Designing a minibinder against a bacterial GrpB family protein

Our starting design is a 64-residue minibinder that lays a leading loop, two helices and the loop between them against a bacterial GrpB family protein.

Target sequence: MQDKRLQEMTLEELWELFPVVLTPHNPQWSYWAKEEMQLLSSLLAGYNPAINHIGSTAIPNIQSKPIVDILVEVSPDIKLQPIKNILEANGYIGMAQSGNRLSLNKGYTSKGYADKVFHIHIRRFDDNDEILFRDYLIGHPDAAKEYEILKLSLLPKYRHNRDGYTDAKTEFVNRMIKAAKRAFYQVRPSSH

Starting binder: MDELPPDFDGDGPPFASLAVQVLRVQFGSDDFDNINPYDSKERKKLFKLVEEKQKEKEKKRNLQ

The predicted pose of the binder on its target:
Amino acid sequence: MQDKRLQEMTLEELWELFPVVLTPHNPQWSYWAKEEMQLLSSLLAGYNPAINHIGSTAIPNIQSKPIVDILVEVSPDIKLQPIKNILEANGYIGMAQSGNRLSLNKGYTSKGYADKVFHIHIRRFDDNDEILFRDYLIGHPDAAKEYEILKLSLLPKYRHNRDGYTDAKTEFVNRMIKAAKRAFYQVRPSSH
Amino acid sequence: MDELPPDFDGDGPPFASLAVQVLRVQFGSDDFDNINPYDSKERKKLFKLVEEKQKEKEKKRNLQ
């Protein structure tokens, strides 16, 4: 269902509706993710997707935006447009698309954030560095704490400037994914 | 168009996607096709264009 009032708002109105919010870790986020992943698995059953809970809501003991990120991987042989059509018919809004990546959200309303907010990331199989990032921070609490401290330090300046908030985190996030990749590739992939 | 970047913590700009929807609804524009909302330069261009079109609309209304 599409909210046409949201699409009729000014940029200033949208900035006020969707501030940066950081909250303590909520144990319910894993349950929200599990239920949404079951829904996505059902809607996309014909595509045999691999689905994972990613992002800060998947990392215990740090504050994050209360927005649940879900990664969905499909075969490179599948066209993304039919997937986009299915999801848009079921309450998701397309955010961005390239040849091999599609991004959607759910829970942005004309009255602000809904009770549950999701970002959905559609990818090809093995295009999943977000899983390495998640697992690295789970396994490195000091790095996760540094990330939390950075995010909290940005709120005074960027509470109503989400893009500035994102830009200000970029150097740190890039350092963490480089560290995560280095740690992962010191252990041979699939080498059990 | 280049591939979208990874989004490690959902920091991609849903605000930029909403801005694109505003432009499509209010101004009927395809100038924003293939804008990468995860690129900060392209986001700034997008927001600047939205603001310019909104100011033009306000000027026309005020002149009437």

The binder's leading loop runs past target R101 and F133. Helix 1 spans target K65, M95 and a nonpolar patch around L14 and W15. The connecting loop meets the target strand at A96, and helix 2 rests against target L11 and D163. All structures here are modelled, so every effect on binding is computed rather than measured.

Binder P14, in helix 1, lies against target Y108 and H119, while S40, in helix 2, grazes target D167. If we introduce P14A and S40Y, should we expect a better binder? Yes, improvement is predicted, and both changes carry forward. A14 only brushes target M95 and R162, while Y40 rests on target D163 and D167. Alanine may suit the helix and tyrosine may cover more surface, but we cannot divide the credit.

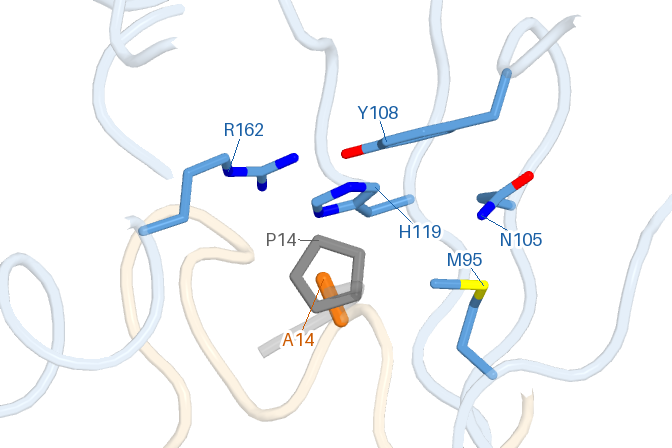
P14A beside target M95, Y108, H119 and R162, with the old side chain gray, the new one orange and the target's residues blue. Here and below, any dashes link polar atoms that lie close in one sampled model; the text follows the consensus of the predictions, so the two can differ.

In helix 1, binder G12 just reaches target T166, and V22 sits on target Q7. Can you tell me whether G12I with V22I improves or worsens binding? It improves predicted binding, and we keep both. I12 now lies against T166, and I22 stays on Q7. Extra nonpolar bulk, or a helix steadied by losing glycine, could explain the gain.

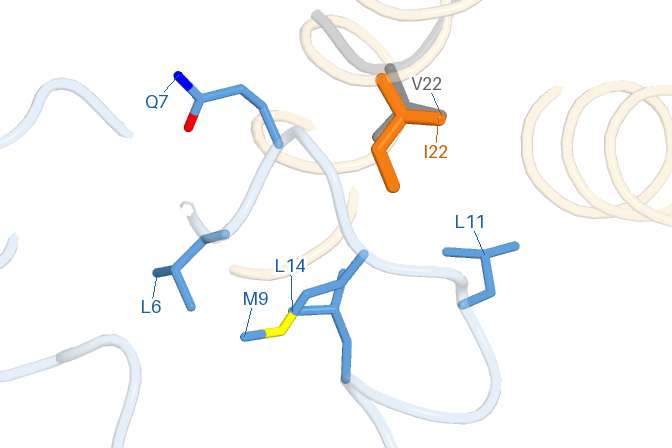
V22I among target L6, Q7, M9, L11 and L14.

Binder F15, in helix 1, nestles among target L14, W15, F18 and R162, while R43, in helix 2, forms salt bridges with target D163 and D167. True or false: F15L with R43H would boost affinity? False; predicted affinity falls sharply, and neither change stays. No reliable bound arrangement emerges. Histidine, shorter and mostly uncharged, probably cannot replace those salt bridges, though leucine may also fit poorly.

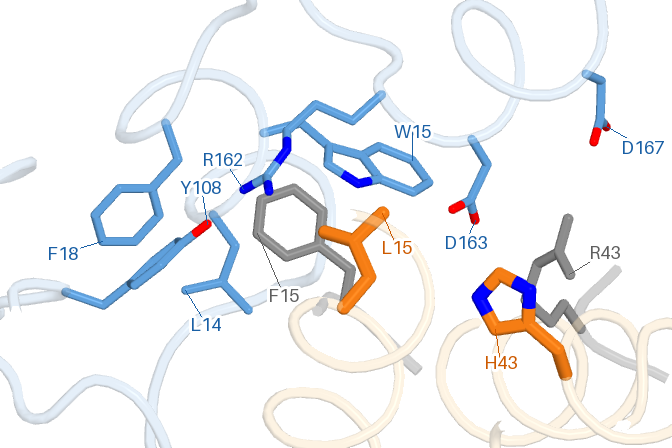
F15L and R43H with target L14, W15, F18, D163 and D167.

Binder F8, in the leading loop, touches target E130 and F133, and F47, in helix 2, touches target L11 and D163. Do F8Q and F47Q confer better recognition of the target? No, predicted recognition is far worse, and we drop them. The binder's placement becomes uncertain, plausibly because polar amides are poor substitutes for rings at one or both sites.

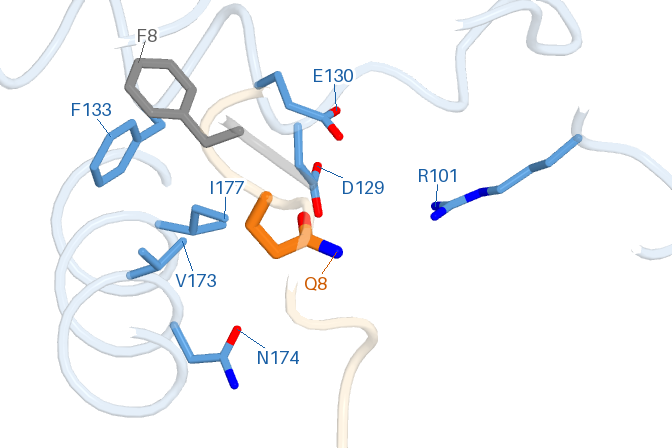
F8Q near target E130, F133, V173 and I177.

Binder D2, in the leading loop, has no lasting contact with the target. Could D2E strengthen binding? No, predicted binding stays about level, so D2 remains. Glutamate finds no steady partner either, and carrying the same charge a little farther out probably matters little here.

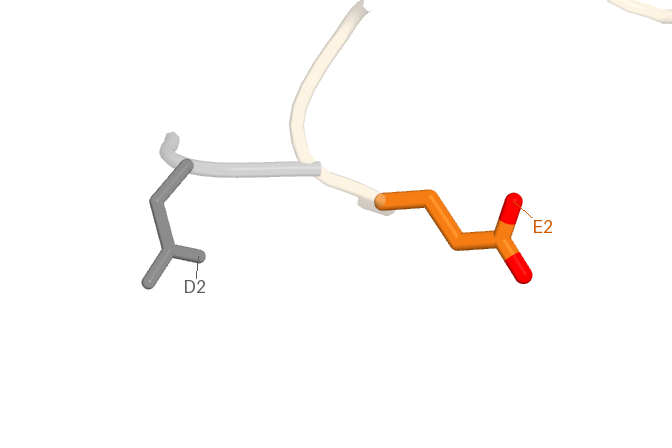
D2E, with the old binder laid onto the new pose and no target residue close enough to draw.

Binder D7, in the leading loop, hydrogen-bonds through its backbone to target E130, and F15 still occupies the patch around target W15. If we introduce D7M and F15D, should we expect improvement? No, expect a steep decline; we keep neither. The model cannot place this variant with confidence. Burying a charge in a nonpolar patch is a likely cost, although methionine's part is unknown.

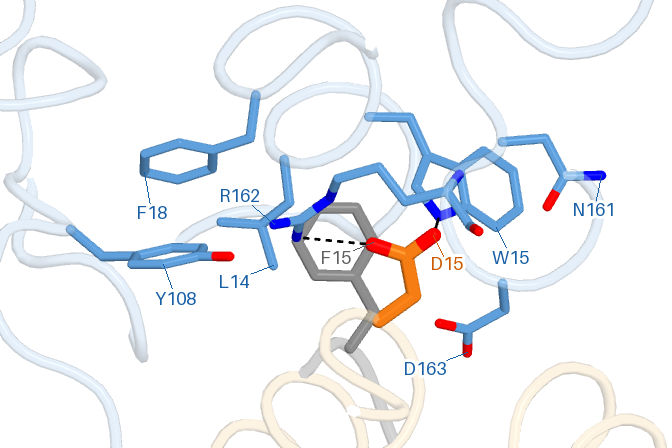
F15D facing target L14, W15, F18 and R162.

Consider binder F15 again, against target L14, W15, F18 and R162, along with K53, in helix 2, which has no steady partner. Does F15I with K53L improve or worsen binding? It improves modelled binding, giving us the best design so far. I15 touches target W15 and F18, L53 stays free of the target, and binder E51 now meets target L11, while the leading loop loses backbone hydrogen bonds. Position 15 apparently needs no ring, but the contacts do not clearly explain the gain.

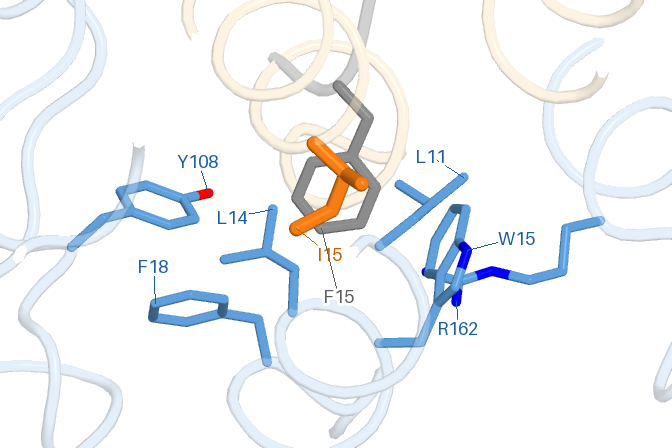
F15I among target L11, L14, W15 and F18.

Binder D7 now rests on target H121, while Q26, in helix 1, hydrogen-bonds to the backbone of target Q7, E8 and M9. True or false: D7N with Q26S would raise affinity? False; predicted affinity goes down, and both are set aside. The binder shifts, N7 skims target R123 and E130, and S26 holds no steady contact. Serine is probably too short to reach that backbone, though losing the charge at position 7 may matter too.

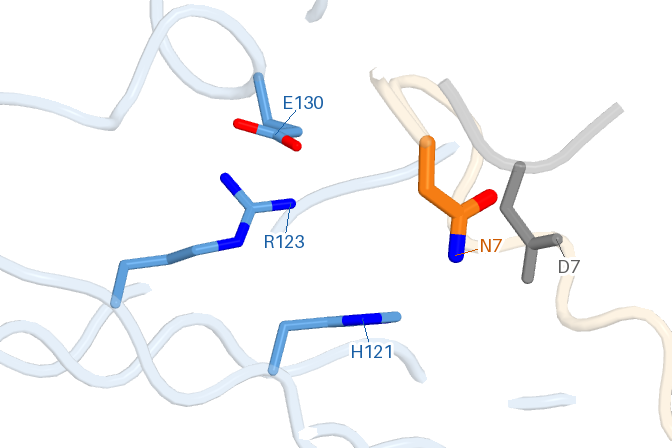
D7N near target H121, R123 and E130, with the old binder laid onto the new pose.

In the best design so far, binder F8 lies on target V173, and R43 pairs with target D163. Do F8E and R43E improve recognition? No, computed recognition worsens greatly, with no trustworthy bound structure, so neither stays. E43 would likely repel target D163, and E8 puts a charge where a ring met nonpolar surface. Either could be responsible.

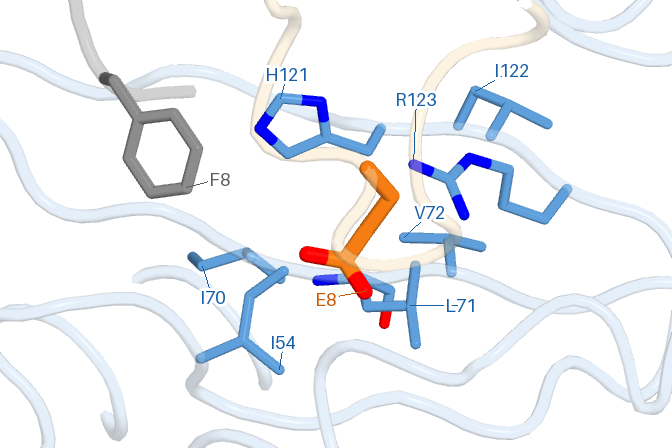
F8E near target I54, L71, H121 and R123, with the variant laid onto the earlier design's pose.

Return to binder Q26 and its hydrogen bonds to the backbone of target Q7 through M9. Could Q26V alone tighten binding? No, it is predicted to weaken binding severely, and Q26 stays. The variant finds no convincing placement. With only one change, we can attribute the loss to this position: valine's short, branched side chain cannot form hydrogen bonds, which presumably removes an anchor.

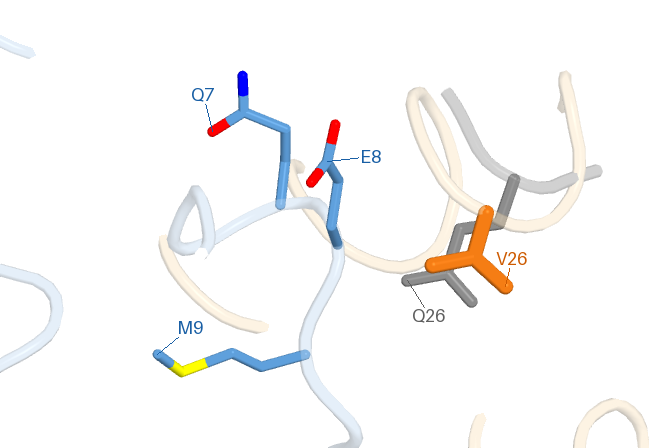
Q26V beside target Q7, E8 and M9, with the variant laid onto the earlier design's pose.

On helix 2, binder Y40 leans on target D163, and F47 now covers target L11 and W15. If we introduce Y40I and F47G, should the binder improve? No, expect a large decline; both are discarded. The binder shifts, leaving I40 scarcely touching target D167 and G47 scarcely touching L11. Lost ring packing is a likely cause, and glycine may also loosen the helix.

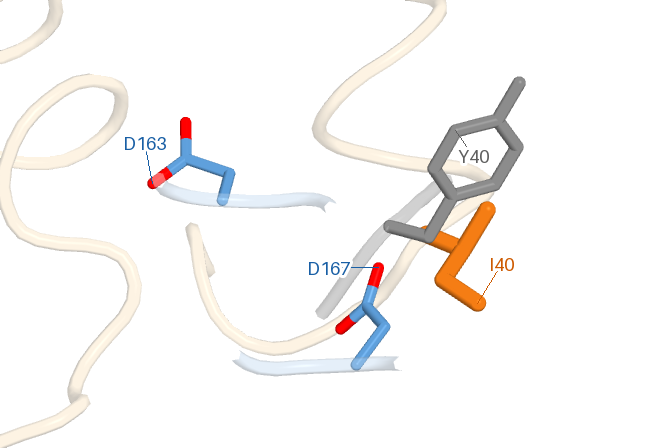
Y40I beside target D163 and D167.

Binder P13, in helix 1, makes only glancing contact with target M95. Can you tell me whether P13L helps or hurts binding? It helps, by prediction, and carries forward. L13 settles against target M95 and A96, suggesting that leucine fills space along the strand that proline leaves open. The leading loop may contribute too: binder P6 gains target D129 and I177, although F8 leaves target V173.

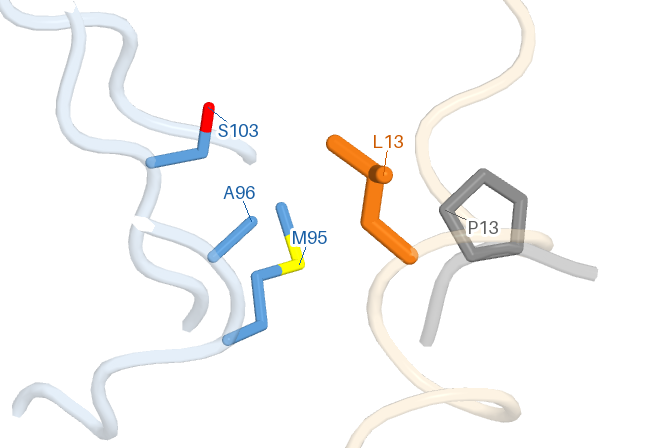
P13L with target M95, A96 and S103.

Also in helix 1, binder I12 now contacts target R162, D163 and T166, while A19 grazes target L11. True or false: I12L with A19S would boost affinity? False; predicted affinity stays roughly level, and we retain I12 and A19. L12 touches target W15 and R162, and S19 still only grazes L11. Leucine may simply trade one set of contacts for a comparable one.

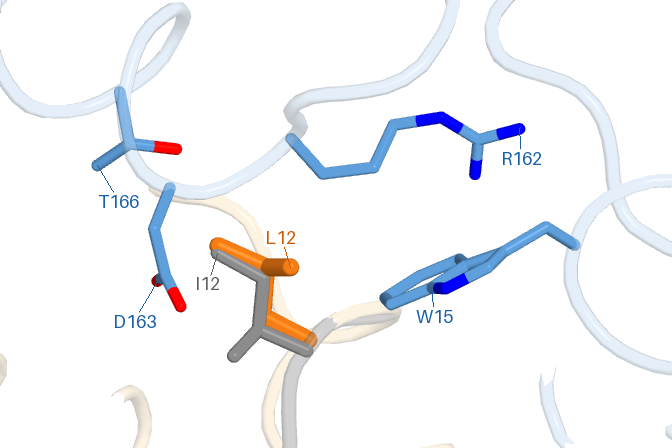
I12L among target W15, R162, D163 and T166.

Binder Q26 still holds the backbone of target Q7 through M9, and P37, in the connecting loop, sits on target A96. Does Q26V paired with P37S improve recognition? No, predicted recognition is much worse, and we keep neither. The binder sits differently, with V26 lacking a steady partner and S37 brushing target M95. This fits the result for Q26V alone and tells us little about serine.

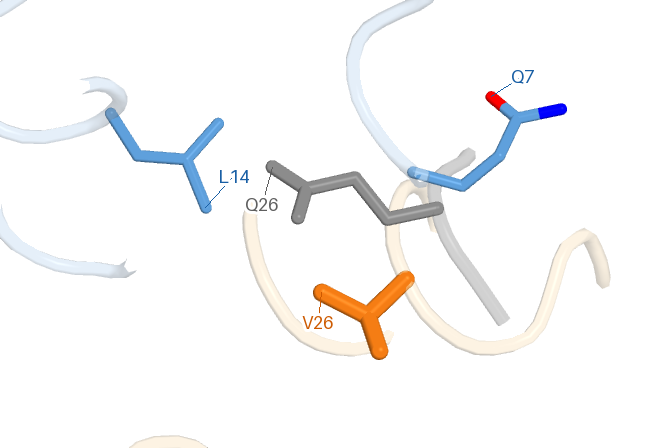
Q26V with target Q7 and L14, the old binder laid onto the new pose.

Binder S17, in helix 1, touches target M95, and V50, in helix 2, touches target L11. Could S17M and V50F strengthen binding? No, modelled binding drops steeply, so both are left behind. M17 reaches target I93 and M95, and F50 spreads over target T10, L11 and L14. However, binder L18 loses target L6 and L14, and Q26 loses its bond to target E8. The added bulk may displace neighbours that already fit well.

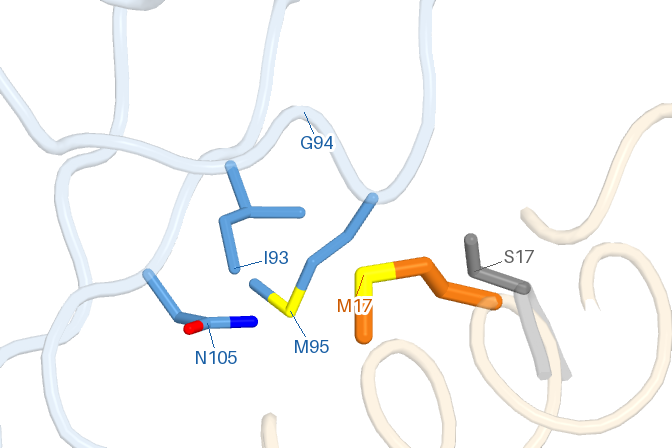
S17M beside target I93, G94, M95 and N105.

Binder I22, in helix 1, rests on target Q7. Binder Y38, in the connecting loop, lies across target A96, Q97, S98 and R101, hydrogen-bonding to S103 and the A96 backbone. If we introduce I22S and Y38I, should we expect improvement? No, expect a large decline, with no dependable placement; neither stays. Isoleucine lacks tyrosine's ring and hydroxyl, and serine offers little nonpolar surface, so either change could be costly.

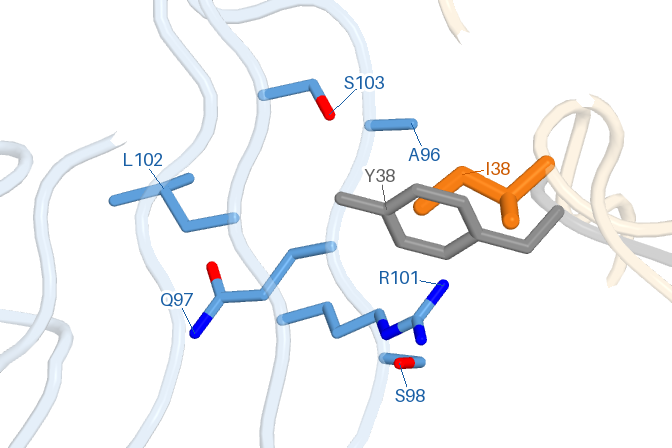
Y38I against target A96, Q97, S98, R101 and S103.

The best design overall combines G12I, P13L, P14A, F15I, V22I, S40Y and K53L, and is predicted to bind far better than the start.

Final binder: MDELPPDFDGDILAIASLAVQILRVQFGSDDFDNINPYDYKERKKLFKLVEELQKEKEKKRNLQ

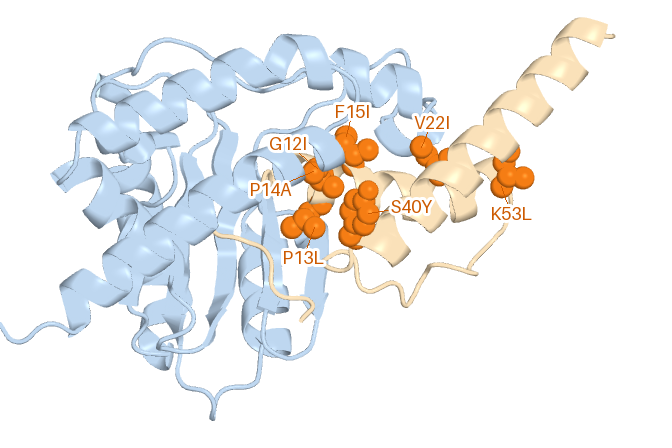
The whole final complex, with the target pale blue, the binder pale orange and side chains that differ from the start as orange spheres.

So what does this target want? The predictions favor nonpolar side chains along binder helix 1: leucine at 13 against target M95 and A96, isoleucine or leucine at 12, and isoleucine at 15 and 22 against target W15 and Q7. They also favor glutamine at 26, long and polar enough to bond with the backbone of target Q7 through M9. Positions 13 and 26 have the clearest support, because each is tested alone.

Paired changes suggest keeping binder Y38 on the target's strands, Y40 and a positive R43 by target D163, F47 on target L11 and W15, and F8 in the leading loop. Binder D9 and D11 form modelled salt bridges with target K65, though no trial tests them. The predictions disfavor shortening Q26 and, with the caution due to paired changes, placing acids at 8, 15 or 43, stripping the rings from 8, 38 or 47, or enlarging 17 and 50 together.